Target, a DUF721 domain-containing protein from Thermosipho: MKKLGEVFKEVAIKNKLFRKLYVNTISKEEFSNMIGKPFNEYCEVTNFLNGTLFIECDDNIYVTELNFFKEKIREELNKKIGFKAINKVVIKHRR

Starting minibinder: SKEIREAIKSLAEIEKEAKEPDISKKEVVKLGKRLYKILFKMFGMSDRYLNTMISIFKEEVKELKEEAKNLLIDLAKKFKKIFKKLQ

In silico complex, binder last:
Amino acid sequence: MKKLGEVFKEVAIKNKLFRKLYVNTISKEEFSNMIGKPFNEYCEVTNFLNGTLFIECDDNIYVTELNFFKEKIREELNKKIGFKAINKVVIKHRR
Amino acid sequence: SKEIREAIKSLAEIEKEAKEPDISKKEVVKLGKRLYKILFKMFGMSDRYLNTMISIFKEEVKELKEEAKNLLIDLAKKFKKIFKKLQ
Repeated sequence: MKKLGEVFKEVAIKNKLFRKLYVNTISKEEFSNMIGKPFNEYCEVTNFLNGTLFIECDDNIYVTELNFFKEKIREELNKKIGFKAINKVVIKHRR
Repeated sequence: SKEIREAIKSLAEIEKEAKEPDISKKEVVKLGKRLYKILFKMFGMSDRYLNTMISIFKEEVKELKEEAKNLLIDLAKKFKKIFKKLQ
């Protein structure tokens, strides 16, 4: 039996709505796991749109810290997603 | 096998209900919840991912009801075929 993730990946490659659903779901959960506490209490993935993943943080200190890891975040999330879905990561202060 | 037969039946019901004319956003969300629950149970996936996927799907339905409905139809068809091959 194919794994669920393999079937979901196949659908996400071909269907824009499911791609948004799948990438958002994986990114929200895996980002939180990746950065751990305390970051995951103050920063969250808020959206994925047109290849861009949006992350919002409650404090500019966290924005500054995560910006240093922006490319690593993108690479690791794409690994978890299973294809290059994320082309850009934007990290903002939530106001 | 009993679980597979029940899953196939449920997916067929979801496909049929999703095809009803003038289906409401609330009903599309219900069908999505049913579909994703079936898939996550059959593949042994985490409830955390399930709950996140349902939450995001619910938001997508607000603006994209017809596209979300068509996605459910396509997913139901695809997984029904997969499960039938396992009988």

The site was largely helical. The target offered a hydrophobic surface of Leu4, Val7, Phe8, Val11, Leu17, Phe18 and Leu21, bordered by Thr25, Lys28, Glu29 and Glu30, and the binder met it with its second, third and fourth helices. All structures and binding effects described here came from computation, not measurement. Each candidate was built from, and compared with, the best design so far, the incumbent.

With methionine 53 to valine and isoleucine 82 to methionine, the binder's predicted hold on the target loosened greatly. Met53, on the third helix, had lain against the target's Phe8, Leu21 and Thr25, and Ile82, on the fourth, against Val7. The candidate could not be placed reliably, leaving no new contacts to read. Valine may have lacked methionine's reach, but the swaps were not separated.

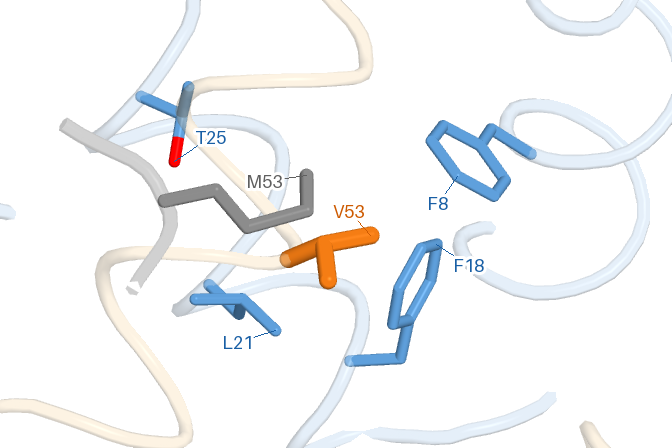
Methionine 53 to valine, overlaid on the earlier pose near Phe8, Phe18, Leu21 and Thr25, with the old side chain gray, the new orange and target residues blue. The close-ups each come from a single predicted structure, whose polar contacts are dashed; the text follows the consensus of the predictions, so the two can differ.

With lysine 78 to asparagine in place, the binder was expected to bind worse. Lysine's long hydrocarbon stem had stretched from the fourth helix across the target's Val7 and Val11, whereas asparagine only grazed Val11. The shorter polar group probably covered these valines poorly.

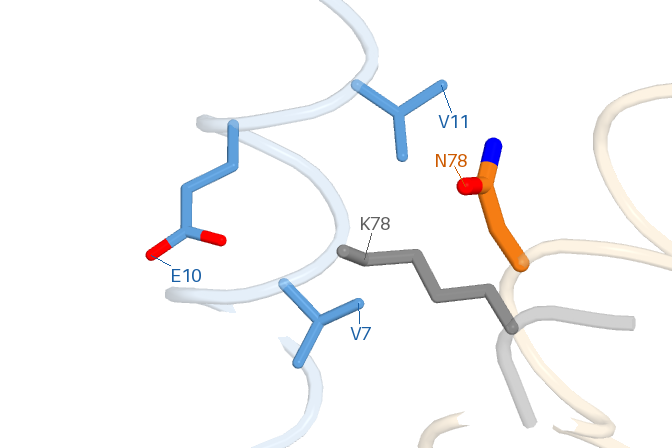
Lysine 78 to asparagine, beside the target's Val7, Glu10 and Val11.

Carrying serine 55 to arginine and aspartate 74 to leucine, the modelled complex appeared more stable, and this candidate became the incumbent. Position 55, on the third helix, made no lasting contact before or after. On the fourth, Leu74 brushed the target's Val11 and Asn15, where aspartate had made no persistent contact, and the binder's Lys78 gained a salt bridge to Glu10. Removing a nearby negative charge may have freed that lysine, though neither swap was tested alone.

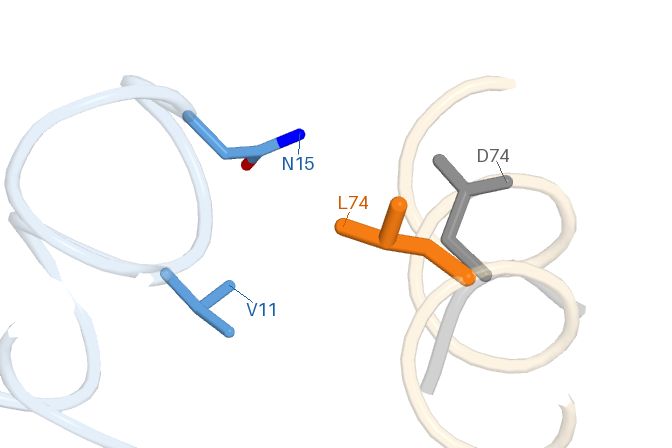
Aspartate 74 to leucine, beside the target's Val11 and Asn15.

According to the prediction, leucine 75 to phenylalanine with phenylalanine 79 to tyrosine bound far worse. Both fourth-helix residues kept their partners, while Phe75 added the target's Phe8 and Tyr79 hydrogen-bonded to the backbone of Leu4. Elsewhere, the binder's Met53 gained Phe18, but Phe40, Ile56 and Lys78 lost contacts. Extra bulk and a hydroxyl may have strained an already filled hydrophobic core.

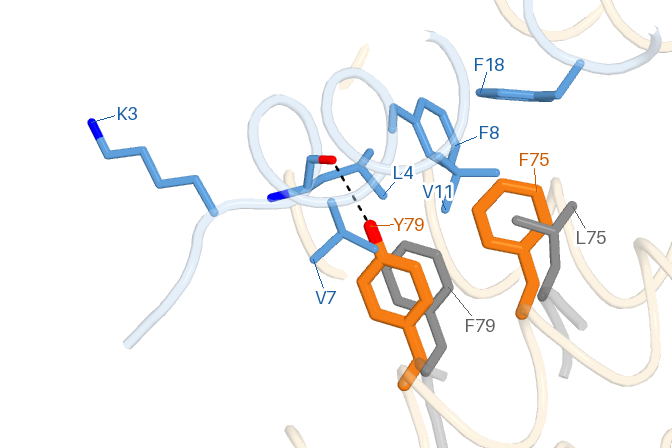
Leucine 75 to phenylalanine and phenylalanine 79 to tyrosine, among the target's Leu4, Val7, Phe8, Val11 and Phe18.

With isoleucine 82 to valine, the computed hold was essentially unchanged, and the incumbent stayed. Valine still rested on the target's Val7, so a smaller branched group seemed sufficient. The binder's Glu60 gained a salt bridge to Lys20, while Phe40, Phe43 and Met53 each gave up some packing.

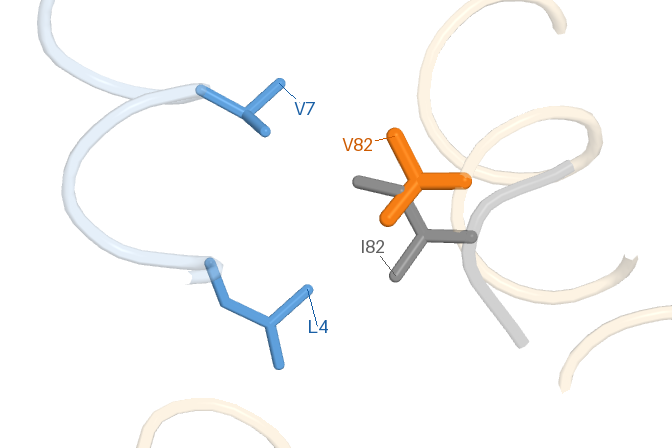
Isoleucine 82 to valine, beside the target's Leu4 and Val7.

With threonine 52 to proline and leucine 64 to valine in place, weaker binding was predicted. Thr52 had touched the target's Thr25, Lys28 and Glu29 and hydrogen-bonded to Glu29; proline kept only the packing against Glu29. Loop residue 64 drew closer to Leu17, and the binder's Arg48 moved its salt bridge from Glu29 to Glu30. Proline was the likelier cause, since it lacks a hydroxyl and disturbs helices.

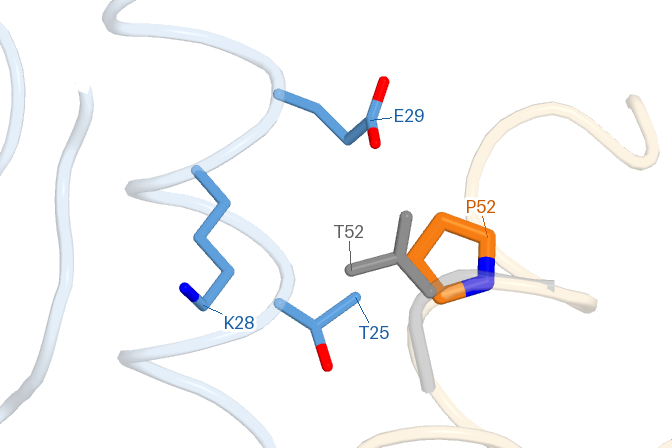
Threonine 52 to proline, beside the target's Thr25, Lys28 and Glu29.

Carrying leucine 39 to isoleucine, the modelled complex appeared about as stable as the incumbent, which remained. Either isomer reached from the second helix to the target's Leu4 and Phe8, suggesting that the position of the branch mattered little.

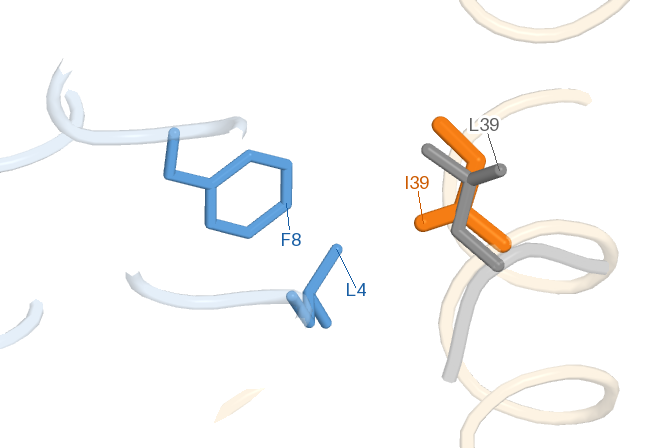
Leucine 39 to isoleucine, beside the target's Leu4 and Phe8.

The prediction had methionine 53 to glutamine with leucine 75 to methionine binding far worse. No dependable arrangement of the complex emerged. The pair altered both the binder's contact with Phe8, Leu21 and Thr25 and its cover over Val11 and Phe18, so either could have contributed.

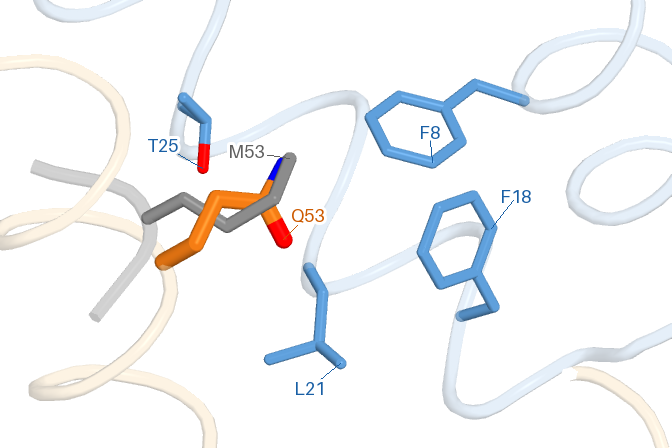
Methionine 53 to glutamine, with the target's Phe8, Phe18, Leu21 and Thr25.

With methionine 53 to glutamine alone, the predicted hold loosened greatly, again without a trustworthy pose. This swap was therefore enough by itself. Glutamine is nearly methionine's length, but its amide needs hydrogen-bond partners that Phe8 and Leu21 could hardly supply. Together with the valine candidate, this suggested a need for both reach and nonpolar character.

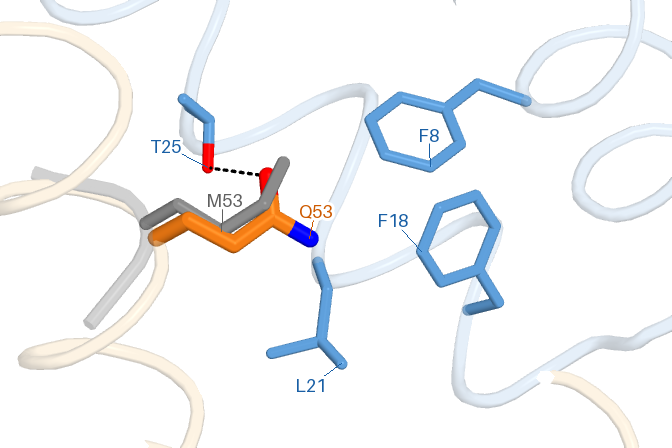
Methionine 53 to glutamine as a single swap, near the target's Phe8, Phe18, Leu21 and Thr25.

With phenylalanine 43 to alanine in place, the binder was expected to bind better, and the candidate became the incumbent. The ring, on the second helix, had leaned on the target's Met1, Lys3 and Leu4; alanine sat against Leu4 and Phe8. The binder's Met45 also reached Phe8, Tyr49 gained Thr25 and Glu60 gained Lys20, although Met53 left Phe8 and a little other packing was lost. Removing the ring perhaps let the helix and adjoining loop settle closer.

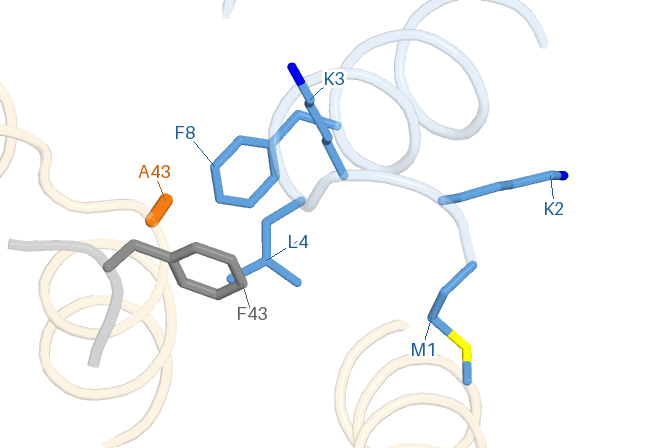
Phenylalanine 43 to alanine, beside the target's Met1, Lys3, Leu4 and Phe8.

Carrying tyrosine 49 to alanine, the computed complex appeared about as stable, and the swap was not kept. From the third helix, tyrosine had covered the target's Thr25, Ile26 and Glu29 and hydrogen-bonded to Glu30; alanine merely skimmed Thr25 and Glu29. The binder's Ser46 formed a hydrogen bond to Glu29 as Thr52 lost its own. This polar rim seemed able to accept alternative partners.

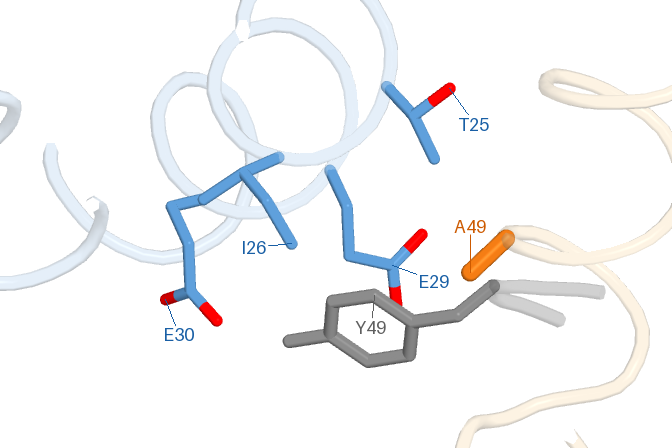
Tyrosine 49 to alanine, beside the target's Thr25, Ile26, Glu29 and Glu30.

According to the prediction, leucine 71 to alanine with lysine 85 to methionine bound far worse. On the fourth helix, Leu71 had nestled against the target's Leu17 and Phe18, but alanine scarcely reached Leu17. The binder's Phe57 and Glu60 lost neighbouring contacts too. Position 85 gave up only a glancing touch on Met1, so the missing leucine was the more plausible cause.

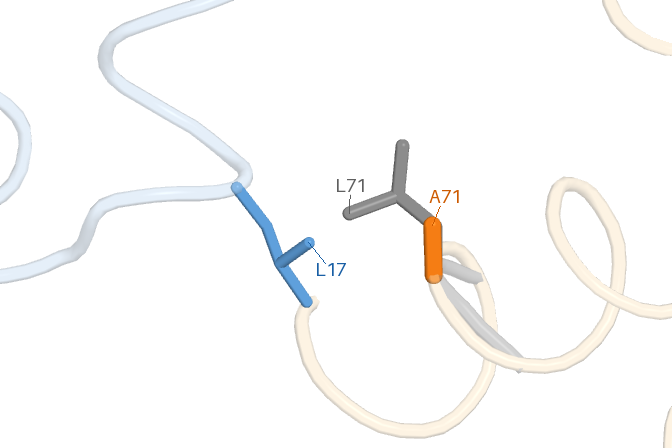
Leucine 71 to alanine near the target's Leu17, with the old binder superimposed on the new pose.

With lysine 78 to aspartate and lysine 85 to tyrosine, the modelled hold loosened. Tyr85 found no stable partner. Like asparagine earlier, Asp78 lost the target's Val7 and just brushed Val11, again pointing to the value of a long stem. Its charge may also have been unwelcome near Glu10.

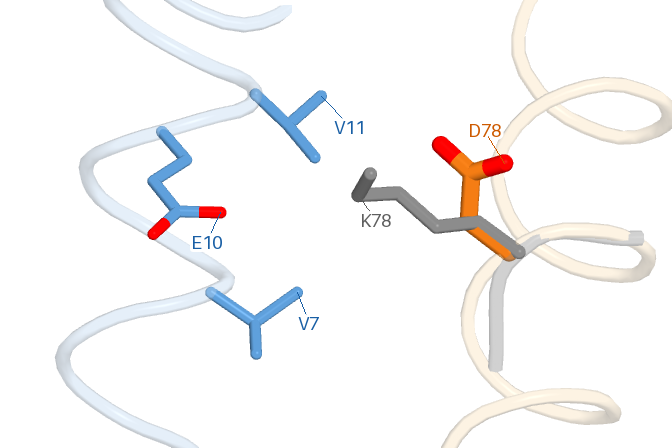
Lysine 78 to aspartate, beside the target's Val7, Glu10 and Val11.

With tyrosine 49 to isoleucine and alanine 68 to serine in place, predicted binding was much the same, and the incumbent stood. Isoleucine retained only the target's Glu29, while position 68, on the fourth helix, stayed at the fringe of Leu17. The tyrosine's hydrogen bond to Glu30 again looked dispensable.

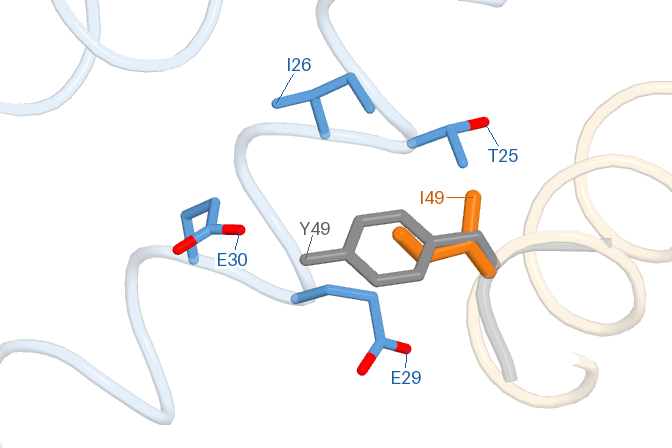
Tyrosine 49 to isoleucine, beside the target's Thr25, Ile26, Glu29 and Glu30.

Carrying glutamate 6 to aspartate and lysine 85 to alanine, the modelled complex appeared about as stable as the incumbent, and neither swap was retained. Position 6, on the first helix, engaged nothing on the target, and Ala85 lost only the faint contact with Met1. This suggested that losing Lys85 had mattered little in the earlier pairs.

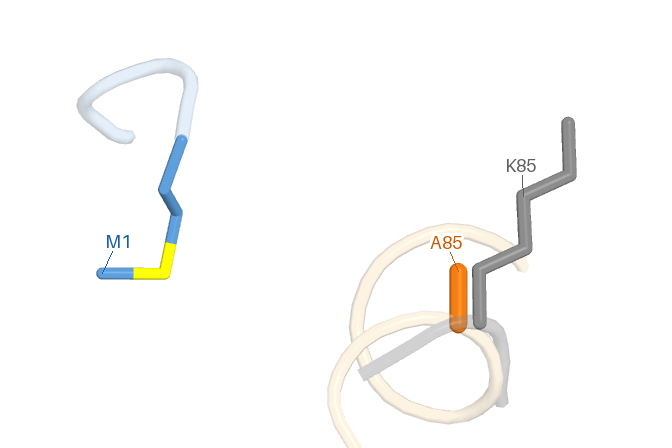
Lysine 85 to alanine, near the target's Met1.

The prediction had tyrosine 36 to glutamate with isoleucine 82 to valine binding worse. Tyr36, on the second helix, had lightly touched the target's Phe18 and Leu21, and glutamate kept neither contact. Val82 still met Val7 and had been neutral in an earlier incumbent, so the likelier cost was trading a ring for a charge beside the hydrophobic surface.

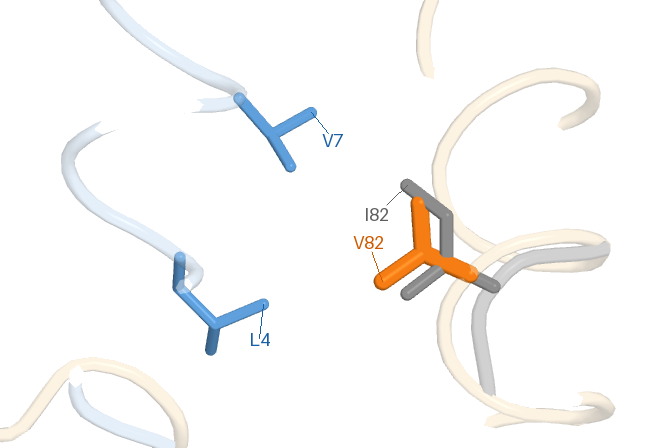
Isoleucine 82 to valine, with the target's Leu4 and Val7.

The best design carried serine 55 to arginine, aspartate 74 to leucine and phenylalanine 43 to alanine. It was predicted to bind far better than the start, with a confidently modelled interface.

Final sequence: SKEIREAIKSLAEIEKEAKEPDISKKEVVKLGKRLYKILFKMAGMSDRYLNTMIRIFKEEVKELKEEAKNLLILLAKKFKKIFKKLQ

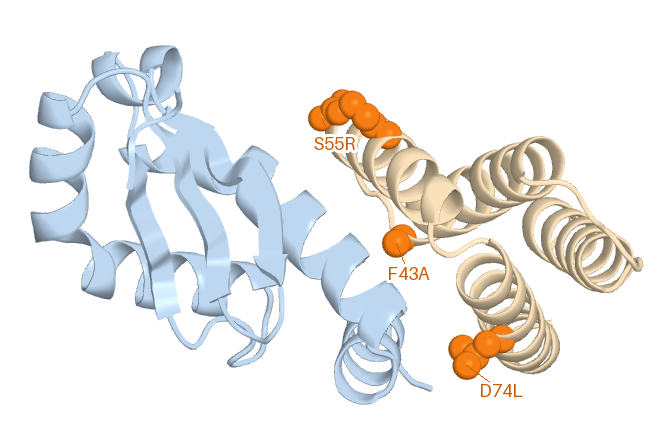
The final complex, with the target pale blue, the binder pale orange and side chains differing from the start as orange spheres.

For this target, the predictions favored a closely fitted nonpolar core on the binder: long, flexible Met53 against the target's Leu21 and Thr25, Leu71 over Leu17 and Phe18, and Leu75 and Phe79 along the stretch from Leu4 to Phe18. They favored a small residue at 43, a long stem at 78 across Val7 and Val11, and, on evidence from paired swaps, Thr52, Tyr36, and Arg55 together with Leu74. Binder positions 39 and 82 accepted similar branched side chains, while 49 and 85 tolerated alanine. The predictions disfavored glutamine at 53 and short polar groups at 78 and, less certainly, valine at 53, proline at 52, alanine at 71, glutamate at 36 and added bulk at 75 and 79.